A lone arginine stands among the tryptophans, histidines and other ring-bearing residues on one face of a glyoxalase-like domain protein from Alphaproteobacteria. That face, built from strands and neighbouring loops, is the target site for a nanobody of 116 residues.

The target sequence is: METPKTPLVKTLMSKSFQCSAVYPTLAVPNVLDTCNWYVDHLGFTIRFVWGEPPTHGAVLLDKACVHFWQGEPQLGANWLYFDVNDLDVVYARATTSRVNITRAPETYPWGMREFNAVDLNGYNIRFGQHMGSDG

The starting nanobody is: QVQLVESGGGLVQPRGSLRLSCAASGFDVVDFYMSWYRQAPGKEREMVSTISPGDGKTNYSDSVKGRFTISRDNAKNTVYLHMNSLKPEDTAVYYCNAREGRFRPWGQGTQVTVSS

Folding the sequences together gives this model.
């Protein structure tokens, strides 16, 4: 009976693949209207729009990409959470654009400053900024 | 609107060369996985080559390694397939494809025929 010399933990920490992205995809009644709302109200850019009339599209905020597929919205308790480096700038843009804000900016004990909003189709979105202590 | 248009196919002799082009509009080729596929009569469509977004790392099927080179020109928003040492088994319709998640537009294809 042989006893292993190497801890199993080191072997379990290894993986043989890379994951390059995740693309949350939301069903929306009108793909182009949804893309334009994110552009106009939150400063996203259109990454692509596909179909005539459009059935698939995507918007981009820096590296964060959200896809839209034409269909009935599936509303629920789920959130899209966007990490940003300056929450108050994003909040000011959202307020100026009259975005539906469901929770005003607040700094929480775990070190995040956050606000909550709802997009044109009723999907929950949240923005957060890490309020680090390296002052 | 997204569009992919392949060109540059034709009839070529064995050991000959061709350059295929895929002109894209409605998105930037540098931002997507761009690929060439091919389909010979009676066969399934198969991957030939791919180029990664950003850094442009390339991959090739075993059947074309060392003979084909994928490249892109970001200023022209165009992807190329440089085909050398062509063989009759390379005869197929060649398709350009972009990919991000479920977004997978295809071009209409360009015919390459290699005959003696």
């Amino acid at each position: 009976m042989e006893t292993p010399k190497t801890p199993l933990v080191k072997t379990l920490m290894s993986k043989s693949f890379q994951c390059s992205a995740v693309y949350p995809t939301l069903a929306v009644p009108n793909v182009l209207d949804t893309c334009n709302w994110y552009v106009d109200h939150l400063g996203f850019t259109i990454r692509f729009v596909w179909g005539e009339p459009p059935t698939h599209g995507a918007v981009l905020l820096d590296k964060a990409c959200v896809h839209f597929w034409q269909g009935e919205p599936q509303l629920g308790a789920n959130w899209l959470y966007f990490d940003v480096n300056d929450l108050d700038v994003v909040y000011a843009r959202a307020t100026t654009s009259r975005v539906n804000i469901t929770r005003a900016p607040e700094t929480y004990p775990w070190g995040m400053r956050e606000f909550n909003a709802v997009d044109l189709n009723g999907y929950n979105i949240r923005f957060g900024q890490h309020m680090g202590s390296d002052g | 609107q997204v569009q992919l248009v392949e060109s540059g196919g034709g009839l070529v002799q064995p050991r000959g060369s061709l350059r295929l082009s895929c002109a894209a509009s409605g998105f930037d080729v540098v931002d997507f996985y761009m690929s060439w596929y091919r389909q010979a009569p009676g066969k399934e469509r198969e991957m030939v080559s791919t180029i990664s977004p950003g850094d442009g790392k390339t991959n090739y099927s075993d059947s074309v390694k060392g003979r084909f080179t994928i490249s892109r020109d970001n200023a022209k928003n165009t992807v190329y397939l440089h085909m050398n040492s062509l063989k009759p088994e390379d005869t197929a319709v060649y398709y350009c494809n972009a990919r991000e998640g479920r977004f997978r537009p295809w071009g209409q294809g360009t015919q390459v025929t290699v005959s003696s």

The arginine is the target's R47, and numbering runs sequentially along each chain, with no antibody scheme. Every structure and every verdict on binding here comes from computation, and none from experiment. Each variant is compared with the parent sequence, meaning the best design so far, and all mutations are in the binder. The starting design cannot be placed on the target with confidence.

What happens when E100S puts a small, neutral side chain in CDR3? The variant ranks lower. Serine gives up the reach and negative charge of glutamate, but neither sequence docks reliably, so no particular contact can be blamed.

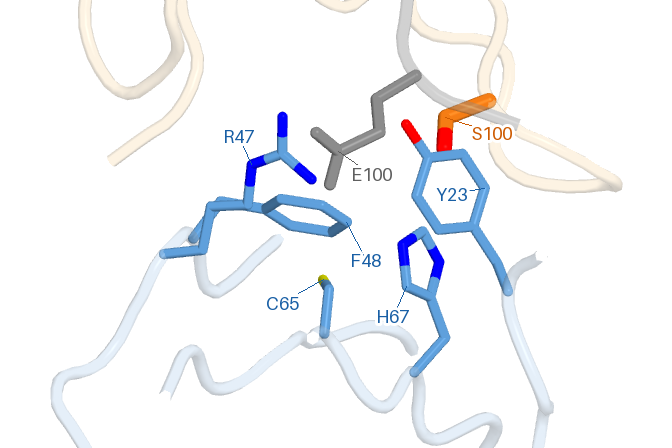
E100S near target Y23, R47, F48, C65 and H67, with the old side chain gray, the new one orange and target residues blue. These views use one predicted model apiece and draw its polar contacts as dashes; some don't hold up in repeat predictions, and the text doesn't count them.

How does F32R, an aromatic ring traded for a positive charge in CDR1, compare? Predicted binding is weaker. The placement is uncertain before and after, which leaves the cause open.

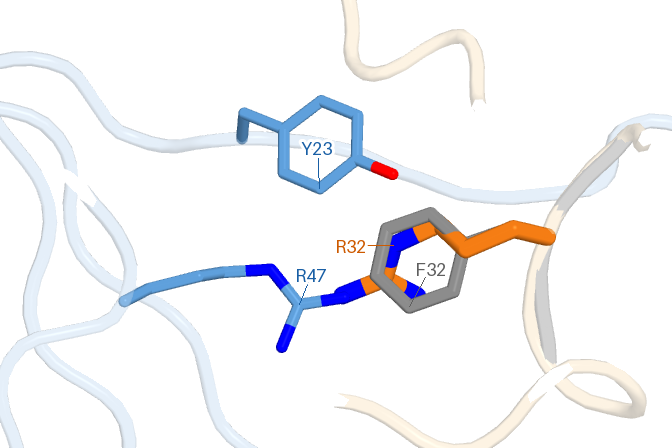
F32R with target Y23 and R47, the old binder laid onto the new pose.

And a large ring in CDR3, with E100Y? It underperforms in silico. There is still no trustworthy interface to inspect, though both a smaller and a larger neutral residue have now fallen behind glutamate.

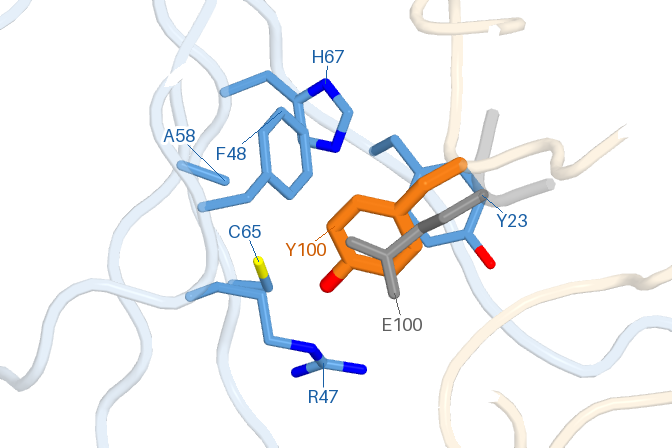
E100Y with target Y23, R47, F48, A58, C65 and H67.

What does G101D do at the next position? It is predicted to destabilize the complex. Aspartate adds charge and restricts a backbone that glycine leaves flexible, but without a settled pose these effects cannot be told apart.

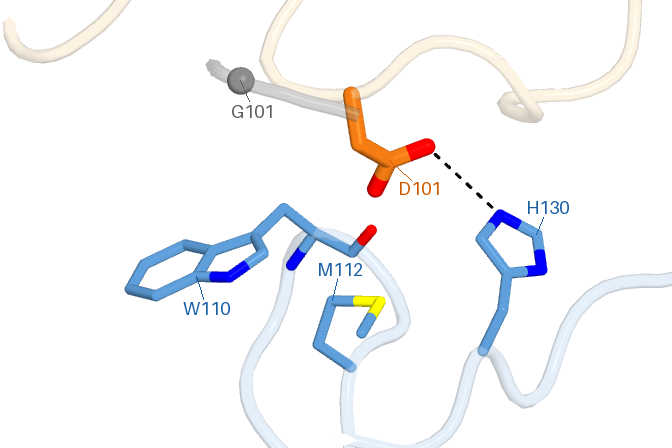
G101D with target W110, M112 and H130, the old binder laid onto the new pose.

Where do F32Y in CDR1 and F103L in CDR3 leave the design together? The pair ranks lower. One ring gains a hydroxyl and the other gives way to a branched chain. The docking remains uncertain, and neither mutation can be singled out.

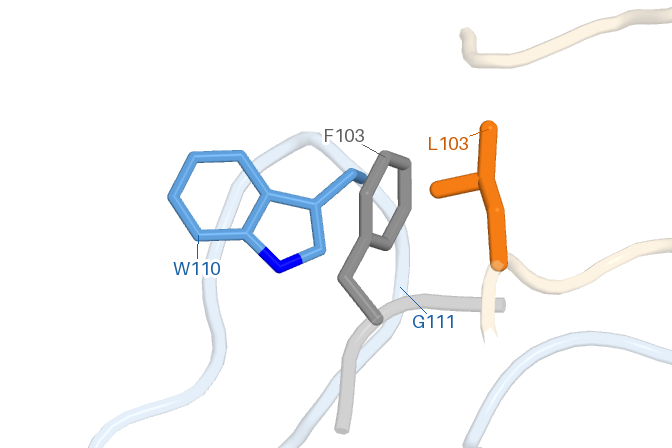
F103L with target W110 and G111, the old binder laid onto the new pose.

Suppose F103V is made alone? The variant is expected to be a weaker binder. Valine is hydrophobic but offers much less surface than phenylalanine, which may matter, although there are no dependable contacts to confirm it.

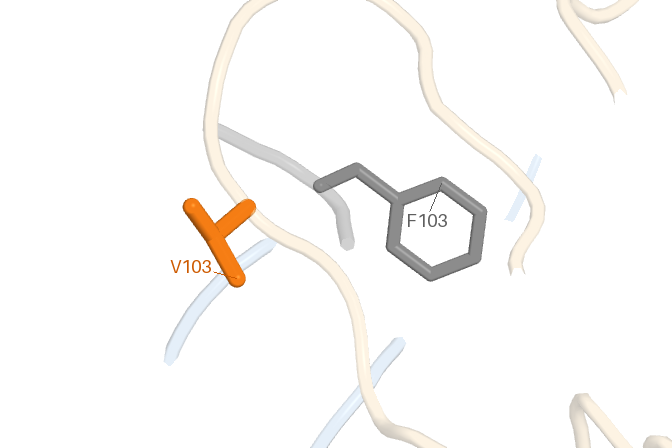
F103V, the old binder laid onto the new pose, with no target residue close enough to be drawn.

What comes of R102M, which swaps a charged CDR3 side chain for a nonpolar one? It is predicted to stabilize the complex, and it becomes the parent sequence. The binder now takes up a credible pose, with M102 resting against the target's W69. A flexible, greasy side chain suits the face of an indole ring, and shedding a positive charge may also ease the approach to a site containing R47.

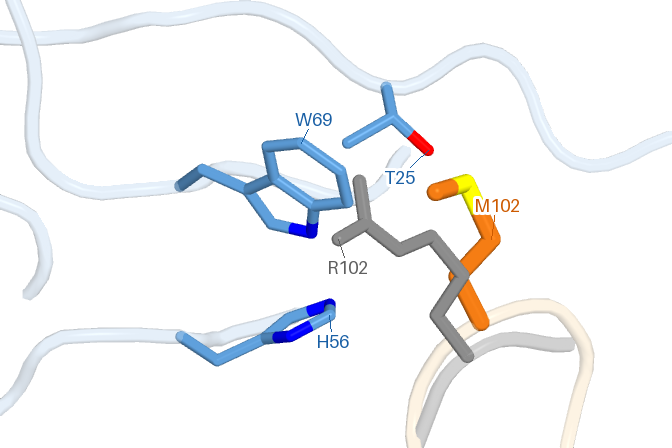
R102M with target T25, H56 and W69.

How does G101N play out on this background? The ranking is essentially unchanged. Glycine only grazes the target's Y23, whereas asparagine packs against Y23 and H67 and hydrogen bonds to T25 and H67. Binder F32 also gains contact with target R47, binder E100 a hydrogen bond to Y23, and binder M102 contact with H56. However, binder V2 loses its backbone hydrogen bond to target V49, and binder F103 leaves H56. The gains and losses appear to cancel, and G101 stays.

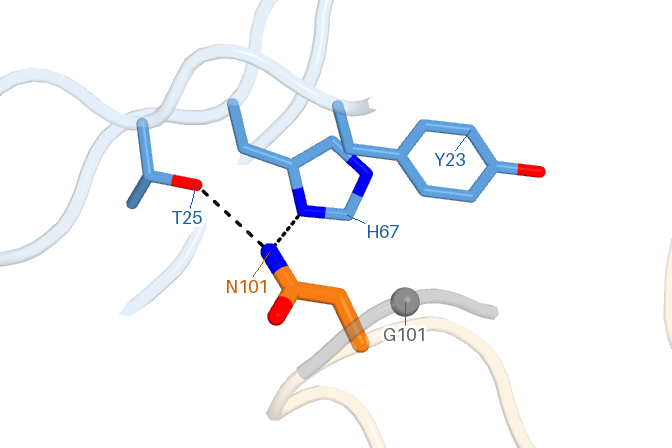
G101N with target Y23, T25 and H67.

What about G26D in CDR1 combined with F103L? Predicted binding is weaker. In the parent sequence, G26 brushes the target's R47 and F48, while F103 lies against its F48, W50 and H56. The variant has no reliable pose. Leucine may fill that aromatic patch poorly, or aspartate may not fit where glycine does; the pair cannot distinguish the two.

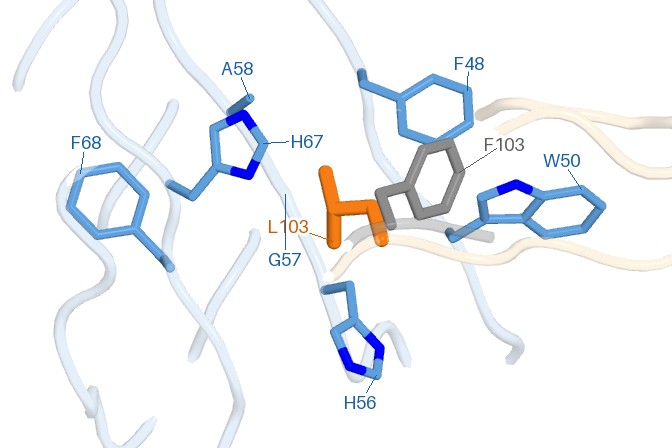
F103L with target F48, W50, H56, G57, A58, H67 and F68.

Does loosening CDR2 with P53G make a difference? The variant ranks about level with the parent sequence, and P53 is retained. Neither proline nor glycine makes lasting contact with the target, which plausibly explains the indifference. Binder F32 again picks up contact with target R47, without a clear benefit.

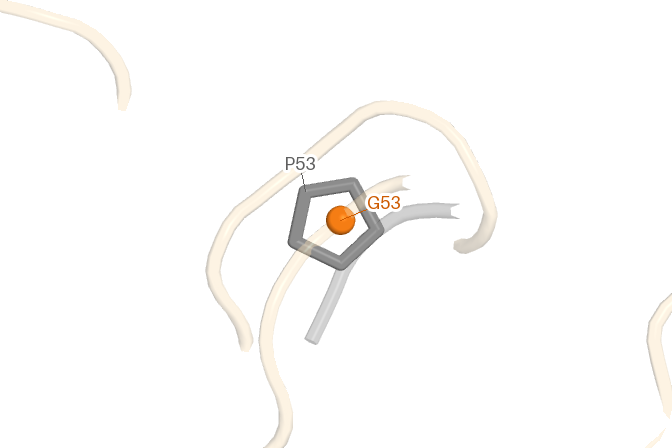
P53G, with no target residue close enough to be drawn.

What if two side chains grow while keeping their character, with D31E in CDR1 and F103W in CDR3? The variant outperforms in silico, and both mutations are carried forward. Binder residue 31 keeps its backbone hydrogen bond to target R47, and the longer glutamate now forms a salt bridge with it too. W103 meets the same target residues as phenylalanine, F48, W50 and H56, with a broader ring, and binder F32 settles against R47. Better charge pairing and fuller aromatic packing are both plausible causes, and neither mutation is tested alone.

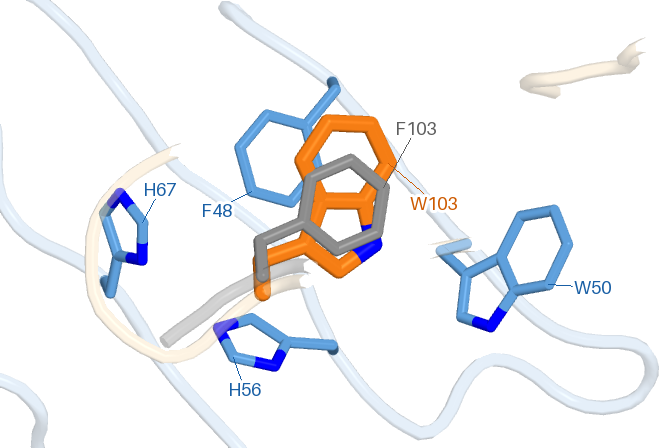
F103W with target F48, W50, H56 and H67.

How do W103Y and P105M, both in CDR3, fare together? The variant ranks far lower. Y103 keeps the target's F48 and H56 but loses W50, touching H67 and W69 instead. M105 packs against target F48 as well as W50, which proline already contacts. Touching more residues evidently need not mean a better fit. The ring at 103 may have shifted from a better seat, possibly crowded by methionine, but the blame cannot be divided.

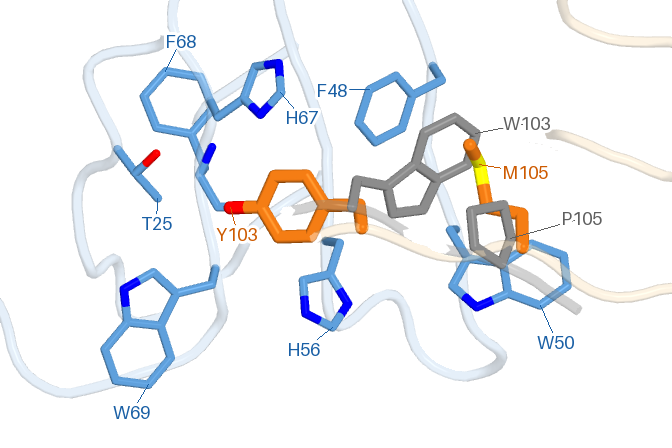
W103Y and P105M with target T25, F48, W50, H56, H67, F68 and W69.

What follows when P105G removes that side chain altogether? Predicted binding is stronger, and this variant becomes the parent sequence. Proline presses against the target's W50, while glycine only skims it, so added contact does not account for the gain. One possibility is that a smaller, more flexible residue lets CDR3 settle more comfortably beside the tryptophan.

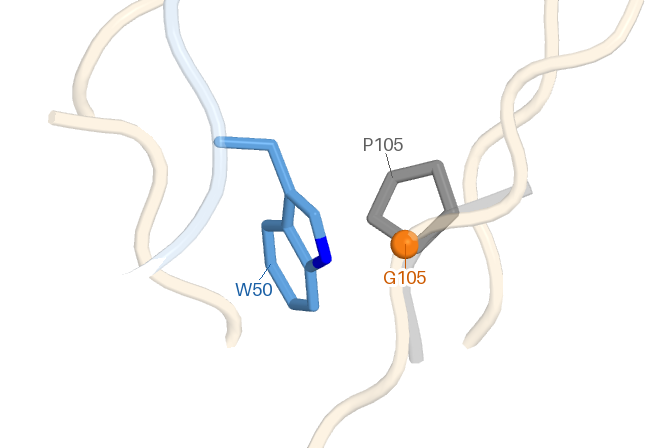
P105G with target W50.

What is the effect of replacing two glycines, with G26V and G105L? The pair is predicted to destabilize the complex severely. Both glycines sit lightly on the target, G26 by R47 and F48 and G105 by W50, and with branched side chains there the pose becomes uncertain. A light contact may signal a tight space or a backbone that needs glycine, though either mutation could be responsible.

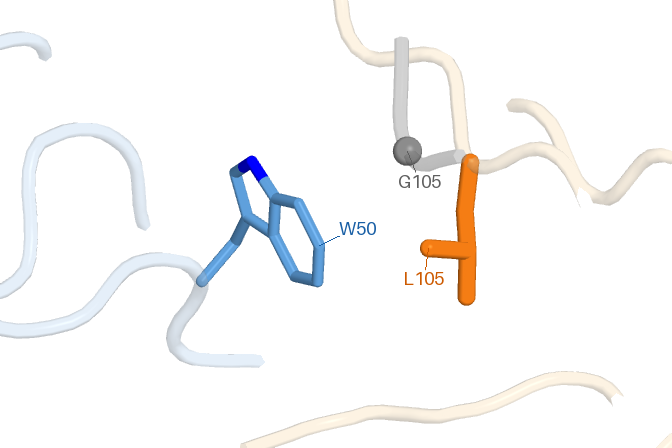
G105L with target W50.

How does CDR3 respond to E100D together with R104F? The variant is expected to be a much weaker binder. In the parent sequence, E100 packs against the target's Y23, R47 and H67, forming a salt bridge with R47 and a hydrogen bond with H67, while R104 makes only glancing contact with target W50. The variant cannot be docked with confidence. Aspartate keeps the charge but may be too short to serve both partners, although the new phenylalanine could also be at fault.

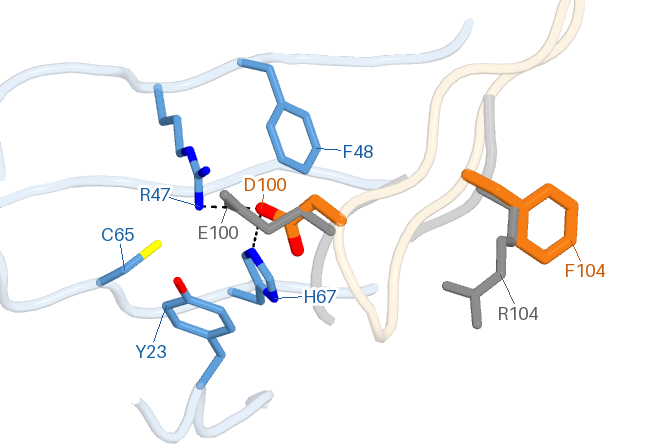
E100D and R104F with target Y23, R47, F48, C65 and H67.

What does E100Y do alone in the present parent sequence? It underperforms by a wide margin in silico, and the pose is no longer dependable. Tyrosine can pack and hydrogen bond, but it is bulkier and cannot form a salt bridge with target R47. Since nothing else is mutated, this is the clearest evidence that the modelled interface depends on E100.

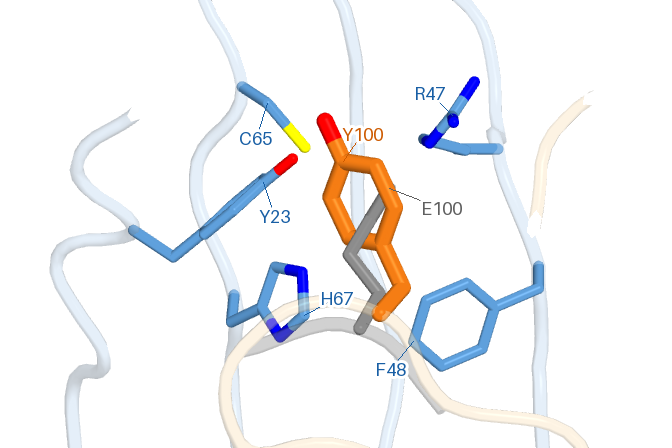
E100Y with target Y23, R47, F48, C65 and H67, the variant laid onto the earlier design's pose.

And E100G paired with R104K? Predicted binding is far weaker, again with no settled pose. Lysine preserves the positive charge at a position that scarcely meets the target's W50, whereas glycine removes the whole side chain that engages its Y23, R47 and H67. Losing glutamate is the likelier cause, though this pair does not isolate it.

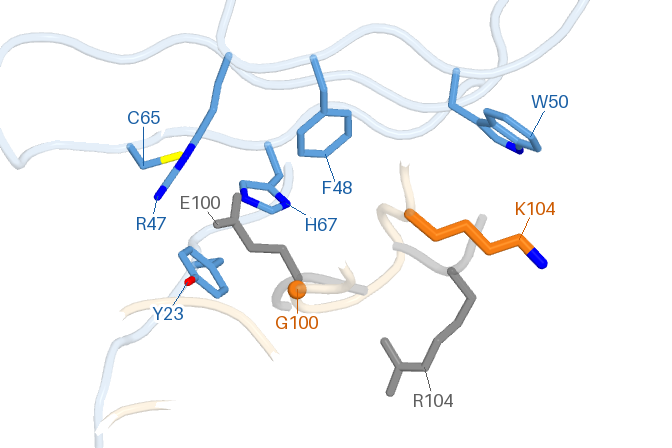
E100G and R104K with target Y23, R47, F48, W50, C65 and H67.

What changes with M102L, one nonpolar side chain for another? The variant ranks about the same, so M102 remains. Leucine keeps the contact with the target's W69 and adds one with T25. The position seems to care more about hydrophobic character than about exact shape.

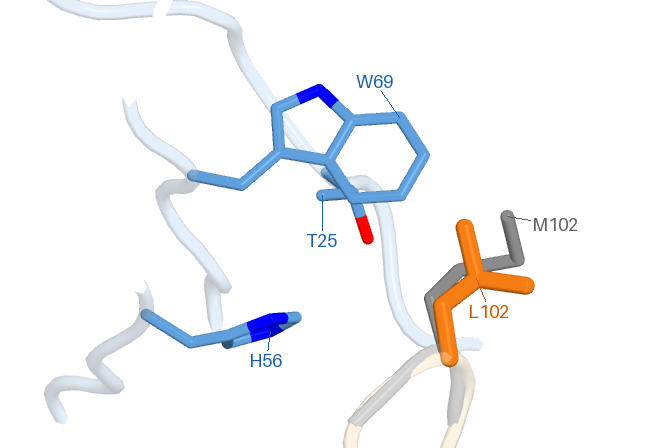
M102L with target T25, H56 and W69.

The best design overall carries D31E, R102M, F103W and P105G. It ranks far higher than the starting nanobody, and its predicted interface is moderately confident.

Its sequence is: QVQLVESGGGLVQPRGSLRLSCAASGFDVVEFYMSWYRQAPGKEREMVSTISPGDGKTNYSDSVKGRFTISRDNAKNTVYLHMNSLKPEDTAVYYCNAREGMWRGWGQGTQVTVSS

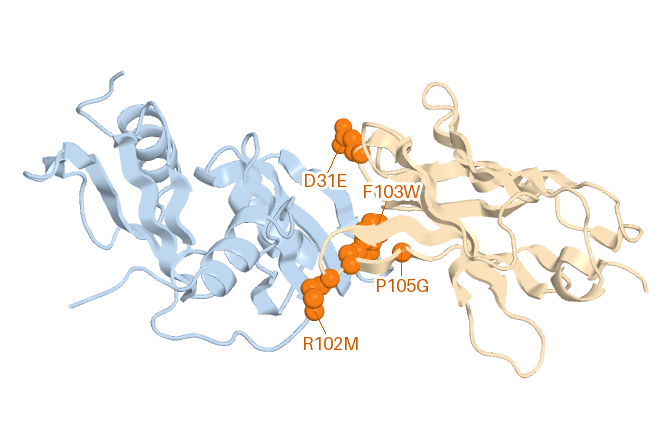
The whole final complex, with the target pale blue, the binder pale orange and the side chains that differ from the start as orange spheres.

What, then, does this target want from a binder? The predictions favor acidic side chains with enough reach to pair with its R47. Foremost is the binder's E100, which also hydrogen bonds to target H67 and packs against Y23. Binder E31 engages R47 through both side chain and backbone, and binder F32 lies against target R47 and F48.

For the target's aromatic surface, the predictions favor methionine or leucine at binder position 102, against W69, and a large ring at 103, against F48, W50 and H56. Tryptophan fills that role in the best design, though its benefit is seen only together with D31E. Glycine is preferred at binder position 105, beside target W50. The framework contributes as well, with binder V2 packing on W50 and pairing its backbone with that of target V49.

The predictions argue against replacing E100, keeping arginine at 102, or shrinking 103 to a small aliphatic residue. Side chains at 26 and bulky ones at 105 also look unfavorable, although that evidence comes only from paired mutations. Extra contacts are a poor guide on their own, since the modelled complex gains little when they come at the cost of existing ones.